User: What surface does this 64-residue minibinder cover on its target, the DinB-like domain-containing protein from Ferroacidibacillus organovorans?

Target: MFVTDKTMNLFLRISEYRVVGNYLPKVRRCLDSLNTQQLWEHETHEANSVGGILLHICEQFDRHTARYNQVGTVTAAGIEDYFPDMGLSPEELVAKIEETFTAWQRAIHELLSDESRVVDLFSIYHLIEHTSYHLGQIVDRVQRKTGESFQFVQKDLNERSLRAIVEDETVE

Starting binder: MYEFETAEELYEFLIEQHRDFVREHDMTPGVLLEHRAFMEEFLEDLGIDMTDMTDEEFYEYMYS

Co-folded model of the target and the binder:
């Protein structure tokens, strides 16, 4: 660990909380609203299915977990094109995502406990941002498909908060 | 590999990466709104002034 050990530990703790404590429940809620057909359908010939997007996310997390544990071979080159079609039910896919996120969380906990390990902050942040983008796609699509409003957005997005972050209102 | 000496360096890096990501992705309004919600919550959590917060207080905040 470097001079910023406290800050890096905070970043890792927030990352694991967001994935397991916030993103996973939202995924579960979205999947509760879909049947198997809706899970794997494509809105256009070129659009990925909800199931494909979620498996794409799982593959990204599995790559991270394997990297941190220094075990196994990372699956398939060209992850940017990996959006498979499968026949899993929503319940089966939720179970897979829960297992994937939980395994990733355990790997993060090991990074937190081993101060000799080098943490690739950019890689982890990119994982969070890219996952958030895909979850945004899923939430938007599921709400349109089902007519439901999950109201995840009511949590505090406003121009003043965004302006404070991007206008460098942070101290020193 | 990225190394940060201060929380300010980390926050500035994360803000810049988020702005670049949003700019590089031509999101529909619905996707943009949901993506911003996910990322703004994450960034807001990181923007909490940790100089006043003990590790125990942080755990209670995060896992309450």

Model: Its first two helices cover a mostly helical face, including target F11 to K26 and L121 to Q143. The structures and outcomes here all come from computation, not experiment. Each trial modifies the template, the best binder so far.

User: Does V31E+F42Y undermine what the starting template does well?

Model: No, it builds on it, with a large predicted gain. Binder Y42 keeps most of phenylalanine's packing, including target I14, Y125 and I128, and adds a hydrogen bond to S15. Binder E31 touches only target Q137, whereas valine also reached Y133 and D140. The hydroxyl plausibly helps, though neither substitution is isolated. This becomes the template.

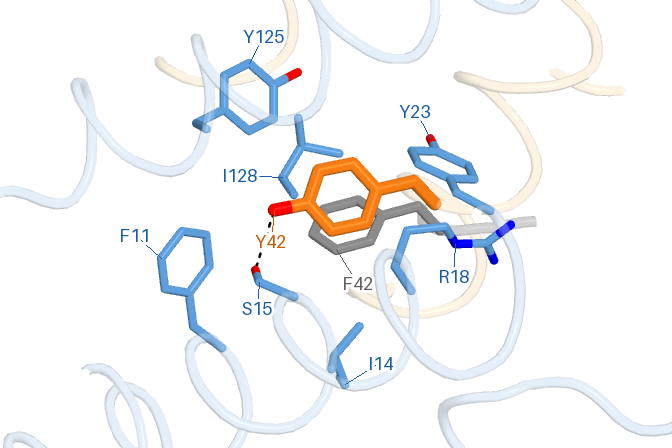
F42Y near target S15, I14 and Y125, with the old side chain gray, the new orange and target residues blue. Here and below, any dashes link polar atoms that lie close in one sampled model; the text goes by what most predictions agree on, which may be fewer bonds.

User: Where does E34L+D55E land relative to the template?

Model: On par in predicted binding, so the template stays. Binder L34 meets target G136, V139 and D140, as glutamate did. Binder E55 gains a salt bridge to target R13, but the pose shifts and the first helix loses contacts with target Y125 and E129, perhaps offsetting it.

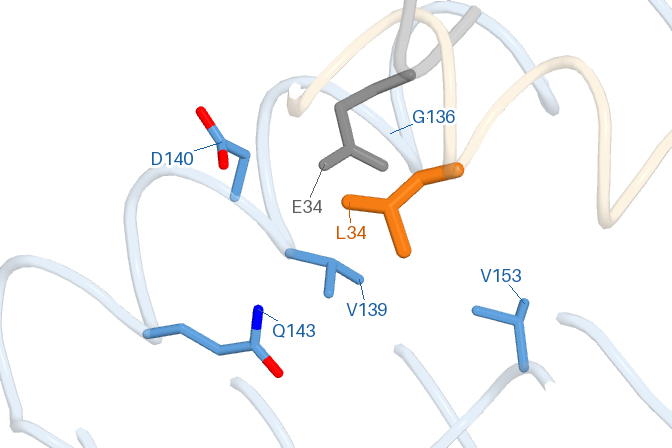
E34L beside target G136, V139 and D140.

User: Which way does D26I+M27Y+F38D+Y42K shift affinity?

Model: Sharply downward, by prediction, with no reliable placement for the binder. Its F38 packed against target Y23, L135 and V139, and its Y42 against I14 and I128. Charges probably suit these greasy patches poorly.

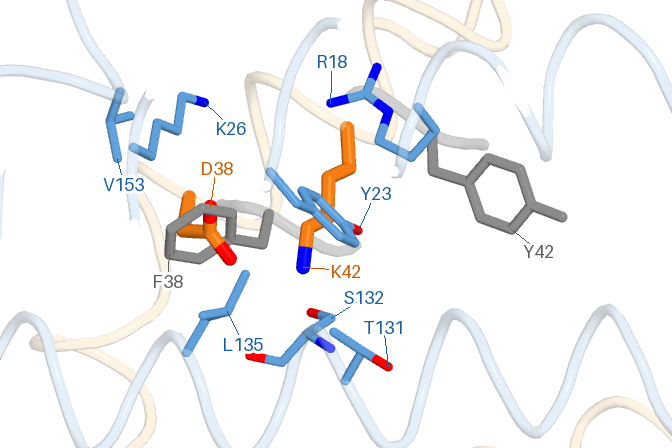
F38D and Y42K overlaid on the earlier pose, near target R18, Y23 and L135.

User: Assume Y2W+M27F+E34H+D45Q is introduced. Is binding predicted to drop?

Model: Yes, steeply, and the docking becomes uncertain. Binder Y2 and M27 rested on target F122 and Y133, and D45 paired with target R18. Neutralizing that aspartate may hurt, but four substitutions share the blame.

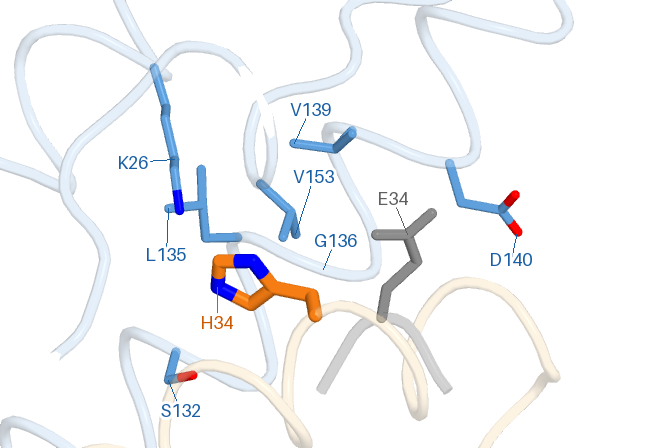
E34H near target G136, V139 and D140.

User: Is F21D+E41F going to bind worse?

Model: Yes, far worse in the model, with no dependable pose. Binder F21 lay against target H126, E129, H130 and Y133, where aspartate would face a like charge. Phenylalanine cannot replace binder E41's salt bridges to target R18 and K26.

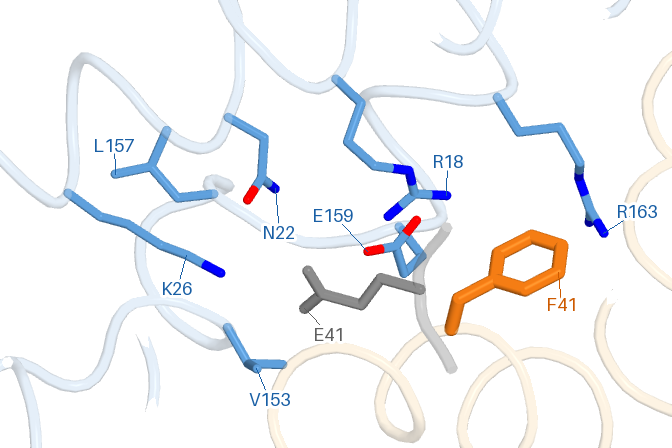
E41F near target R18 and K26.

User: Could Y2E+Y42F give a tighter hold?

Model: No, a much looser predicted hold, without a clear pose. The binder gives up its ring against target F122 and its hydroxyl at target S15. The starting design docks with F42, so that reversal alone may not explain this.

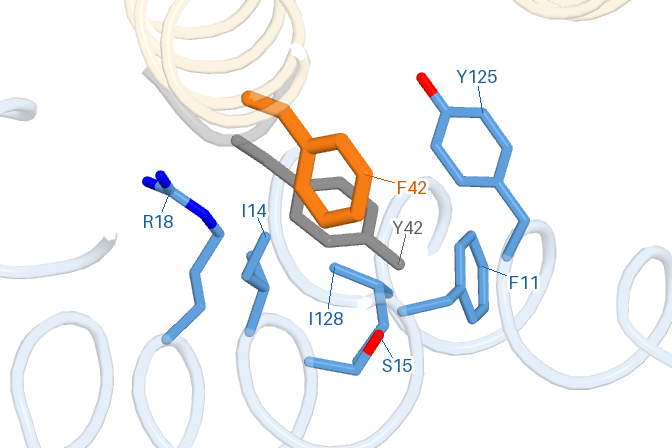
Y42F near target S15, I14 and Y125.

User: Does F21L+Y42R undermine the template?

Model: Yes, severely, and the prediction finds no convincing arrangement. Leucine offers less surface than binder F21 did to target H130 and Y133, while arginine at binder position 42 would approach target R18, possibly repelling it.

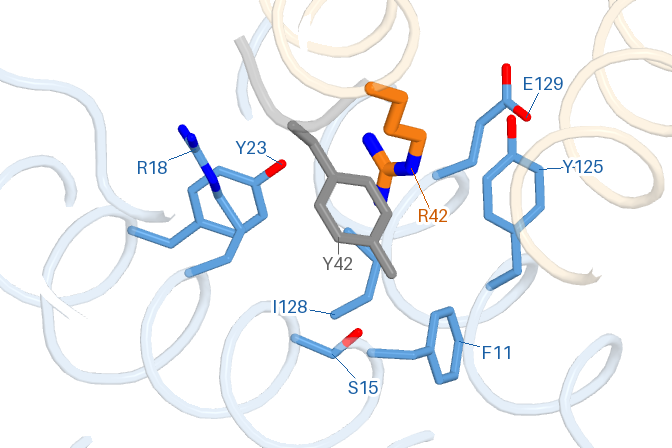
Y42R overlaid on the earlier pose, near target S15, R18 and Y125.

User: Where does Q17N+L46W land?

Model: Far below the template in predicted binding, its position unresolved. Binder Q17 touched target F122 and Y125, and binder L46 fitted against target F11, I14 and Y125. Asparagine may be too short, or tryptophan too bulky.

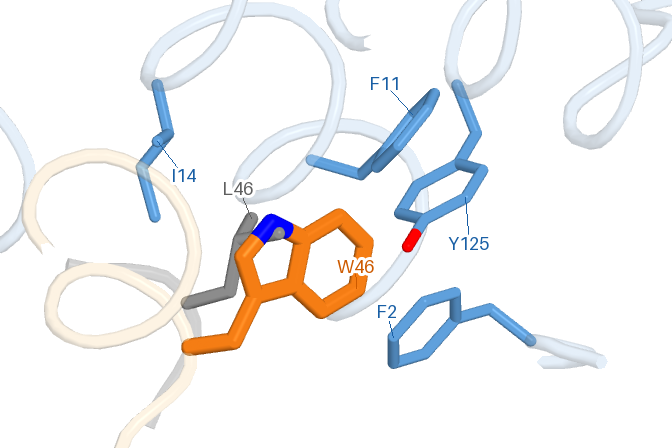
L46W near target F11, I14 and Y125.

User: Which direction does H18F+D45S move affinity?

Model: Predicted affinity falls steeply. Binder H18 hydrogen-bonded to target E129, and D45 formed a salt bridge with target R18; their replacements merely graze the target. Binder H35 also loses E129, suggesting that these polar contacts support one another.

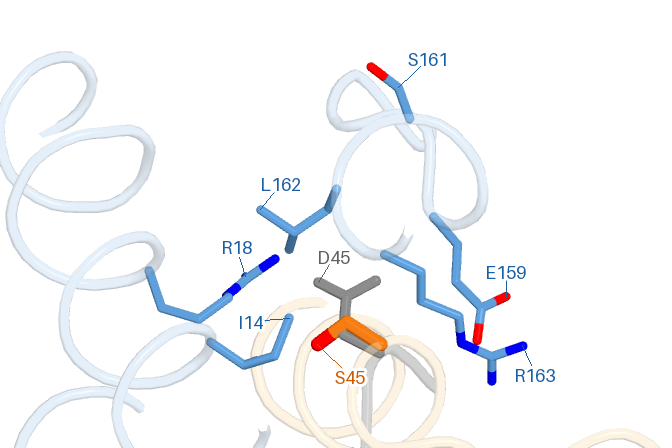
D45S near target R18 and L162.

User: With M1Q+Y2H+G30D+E34D, is binding predicted to drop?

Model: Yes, greatly, and no trustworthy pose emerges. Binder Y2 leaned on target F122, while G30 and E34 sat by target D140. Two aspartates there might crowd negative charge together.

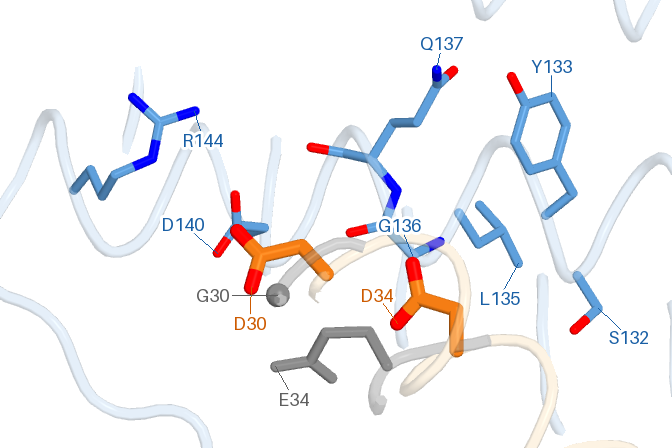
E34D and G30D overlaid on the earlier pose, near target G136 and D140.

User: Will E5R+D26N+E34H+E41Y bind worse?

Model: Yes, plainly worse by prediction. Binder Y41 reaches target V153, K155 and E159 but forfeits glutamate's salt bridges to R18 and K26, a likely cost. Binder H34 keeps target V139 and gains V153, losing G136 and D140. Binder positions 5 and 26 remain peripheral.

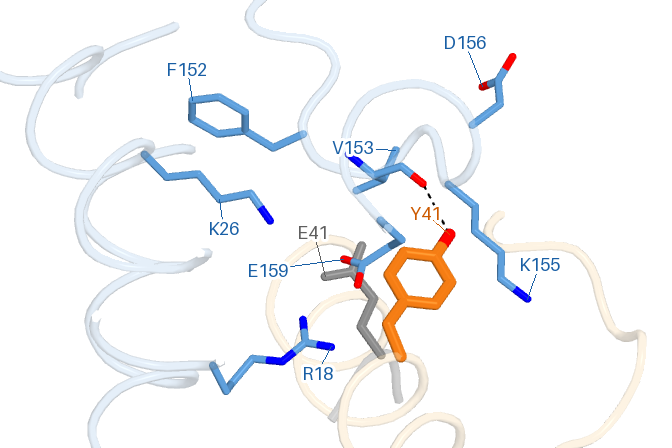
E41Y near target R18, K26 and V153.

User: Could E41Q+Y61L tighten the hold?

Model: No, the modelled hold is far looser and the placement unreliable. Binder Y61 had no consistent target contact, which points toward E41's lost charge beside target R18 and K26. An effect on the binder's own fold remains possible.

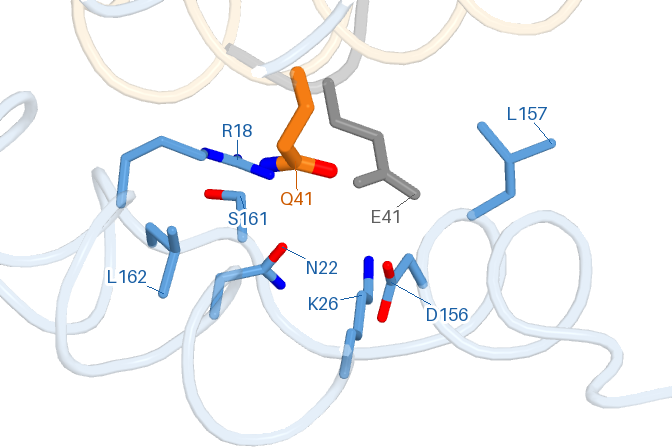
E41Q overlaid on the earlier pose, near target R18 and K26.

User: Does L10K+L14F+I15V+D45N undermine the template?

Model: Yes, heavily, leaving no credible predicted pose. Binder L10 and L14 sat against target L121 and Y125, where charge or extra bulk may fit badly. Asparagine also removes binder D45's charge opposite target R18.

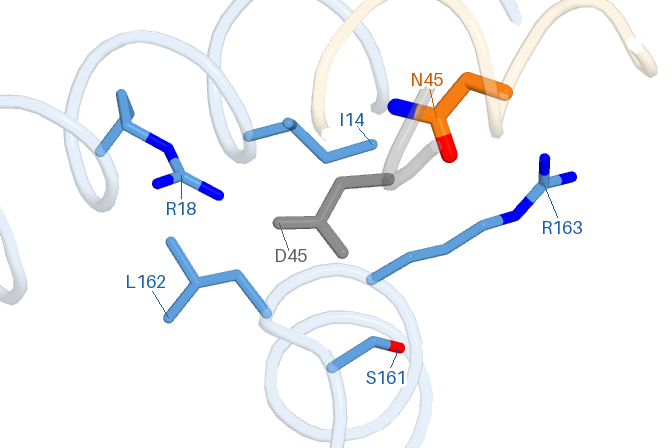
D45N overlaid on the earlier pose, near target R18 and L162.

User: Where does L14V+Y42N land?

Model: Far below the template, the prediction says, with uncertain docking. Binder L14 and Y42 both packed against target Y125, so shrinking them probably leaves that ring poorly covered.

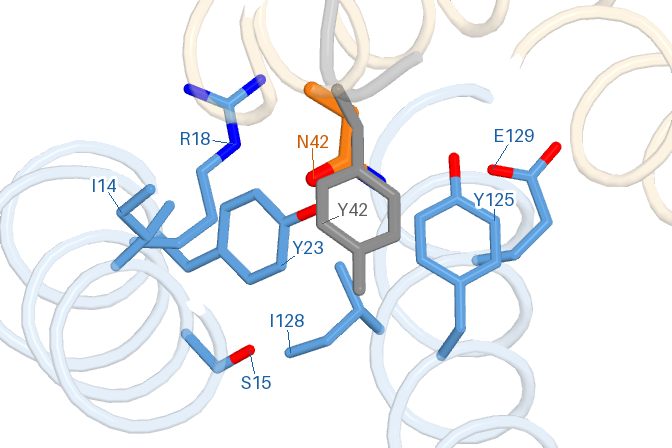
Y42N near target S15, Y125 and I128.

User: Which way does F4N+F21M+E41K+D45L push affinity?

Model: Strongly downward in the model, which cannot place the binder firmly. Both binder acids that paired with target R18 disappear, one becoming positive, and binder F21's ring leaves target Y133. Either change could contribute.

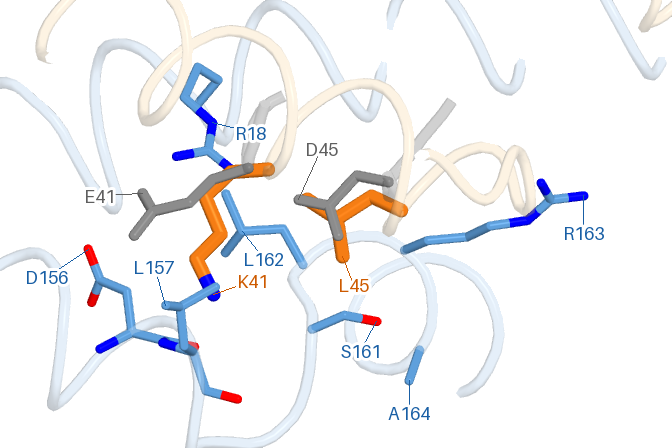
D45L and E41K overlaid on the earlier pose, near target R18 and L162.

User: Suppose E31V+H35Y goes in. Is binding predicted to drop?

Model: Yes, by a lot. Binder V31 regains target Y133 and D140. Binder Y35 still packs against target S132 and Y133 but lacks histidine's hydrogen bonds to E129, S132 and the Y133 backbone, and binder H18 loses E129 too. That broken network is a plausible cause.

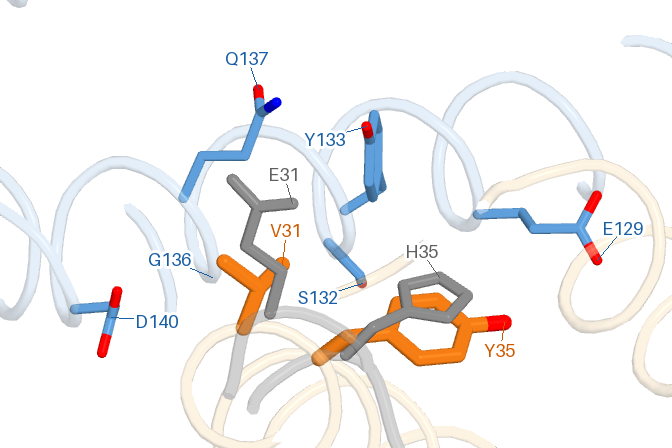
H35Y and E31V near target E129, S132 and Y133.

User: Is F13L+E34L+D49P+D55E going to bind worse?

Model: No, it is predicted to bind plainly better and becomes the template. Binder P49 packs against target L10 and I14, where aspartate made no steady contact. The pose shifts: binder L13 retains target F122, and binder F4, L10 and L14 join it there, although Q17 leaves it and H18 loses target E129. Binder L34 keeps glutamate's neighbours, and E55 has no stable partner. Since E34L+D55E alone was level, F13L, D49P or the combination probably supplies the gain.

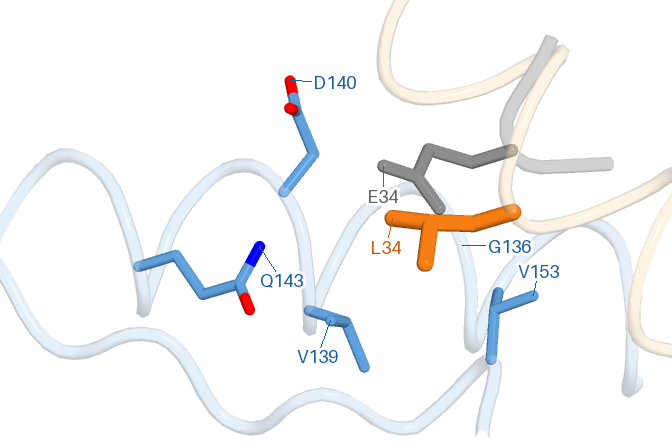
E34L beside target G136, V139 and D140.

User: Which design is best overall?

Model: The one carrying F13L+V31E+E34L+F42Y+D49P+D55E, predicted to bind far better than the start, with a confidently modelled interface.

Final binder: MYEFETAEELYELLIEQHRDFVREHDMTPGELLLHRAFMEEYLEDLGIPMTDMTEEEFYEYMYS

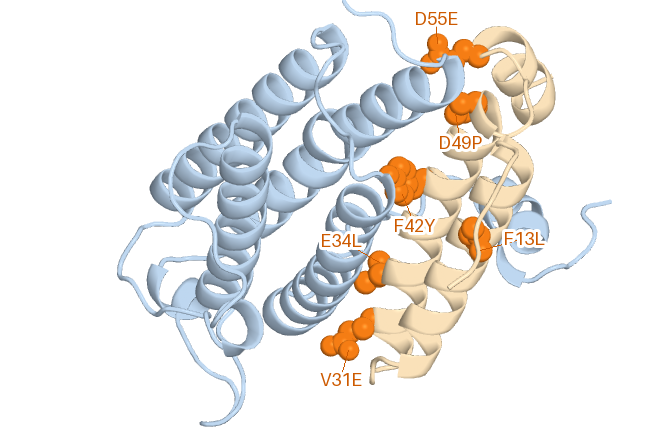
The final complex, target pale blue and binder pale orange, with side chains that differ from the start as orange spheres.

User: What does this target want from a binder?

Model: The predictions favor nonpolar packing edged by specific polar contacts. On the binder, that means leucines at 10, 13 and 14 around target F122, F21 against target Y133, and F38 against target L135. Binder Y42 combines ring packing with a hydrogen bond to target S15, while L46 and P49 cover target I14. Acids at binder positions 41 and 45 complement target R18, and binder H35 hydrogen-bonds around target S132. Binder position 34 accepts glutamate or leucine.

They disfavor removing those acids, replacing H35 with tyrosine, and putting charged or small residues in place of the rings at 21, 38 and 42. Because substitutions always came in groups, each single-position preference remains an inference.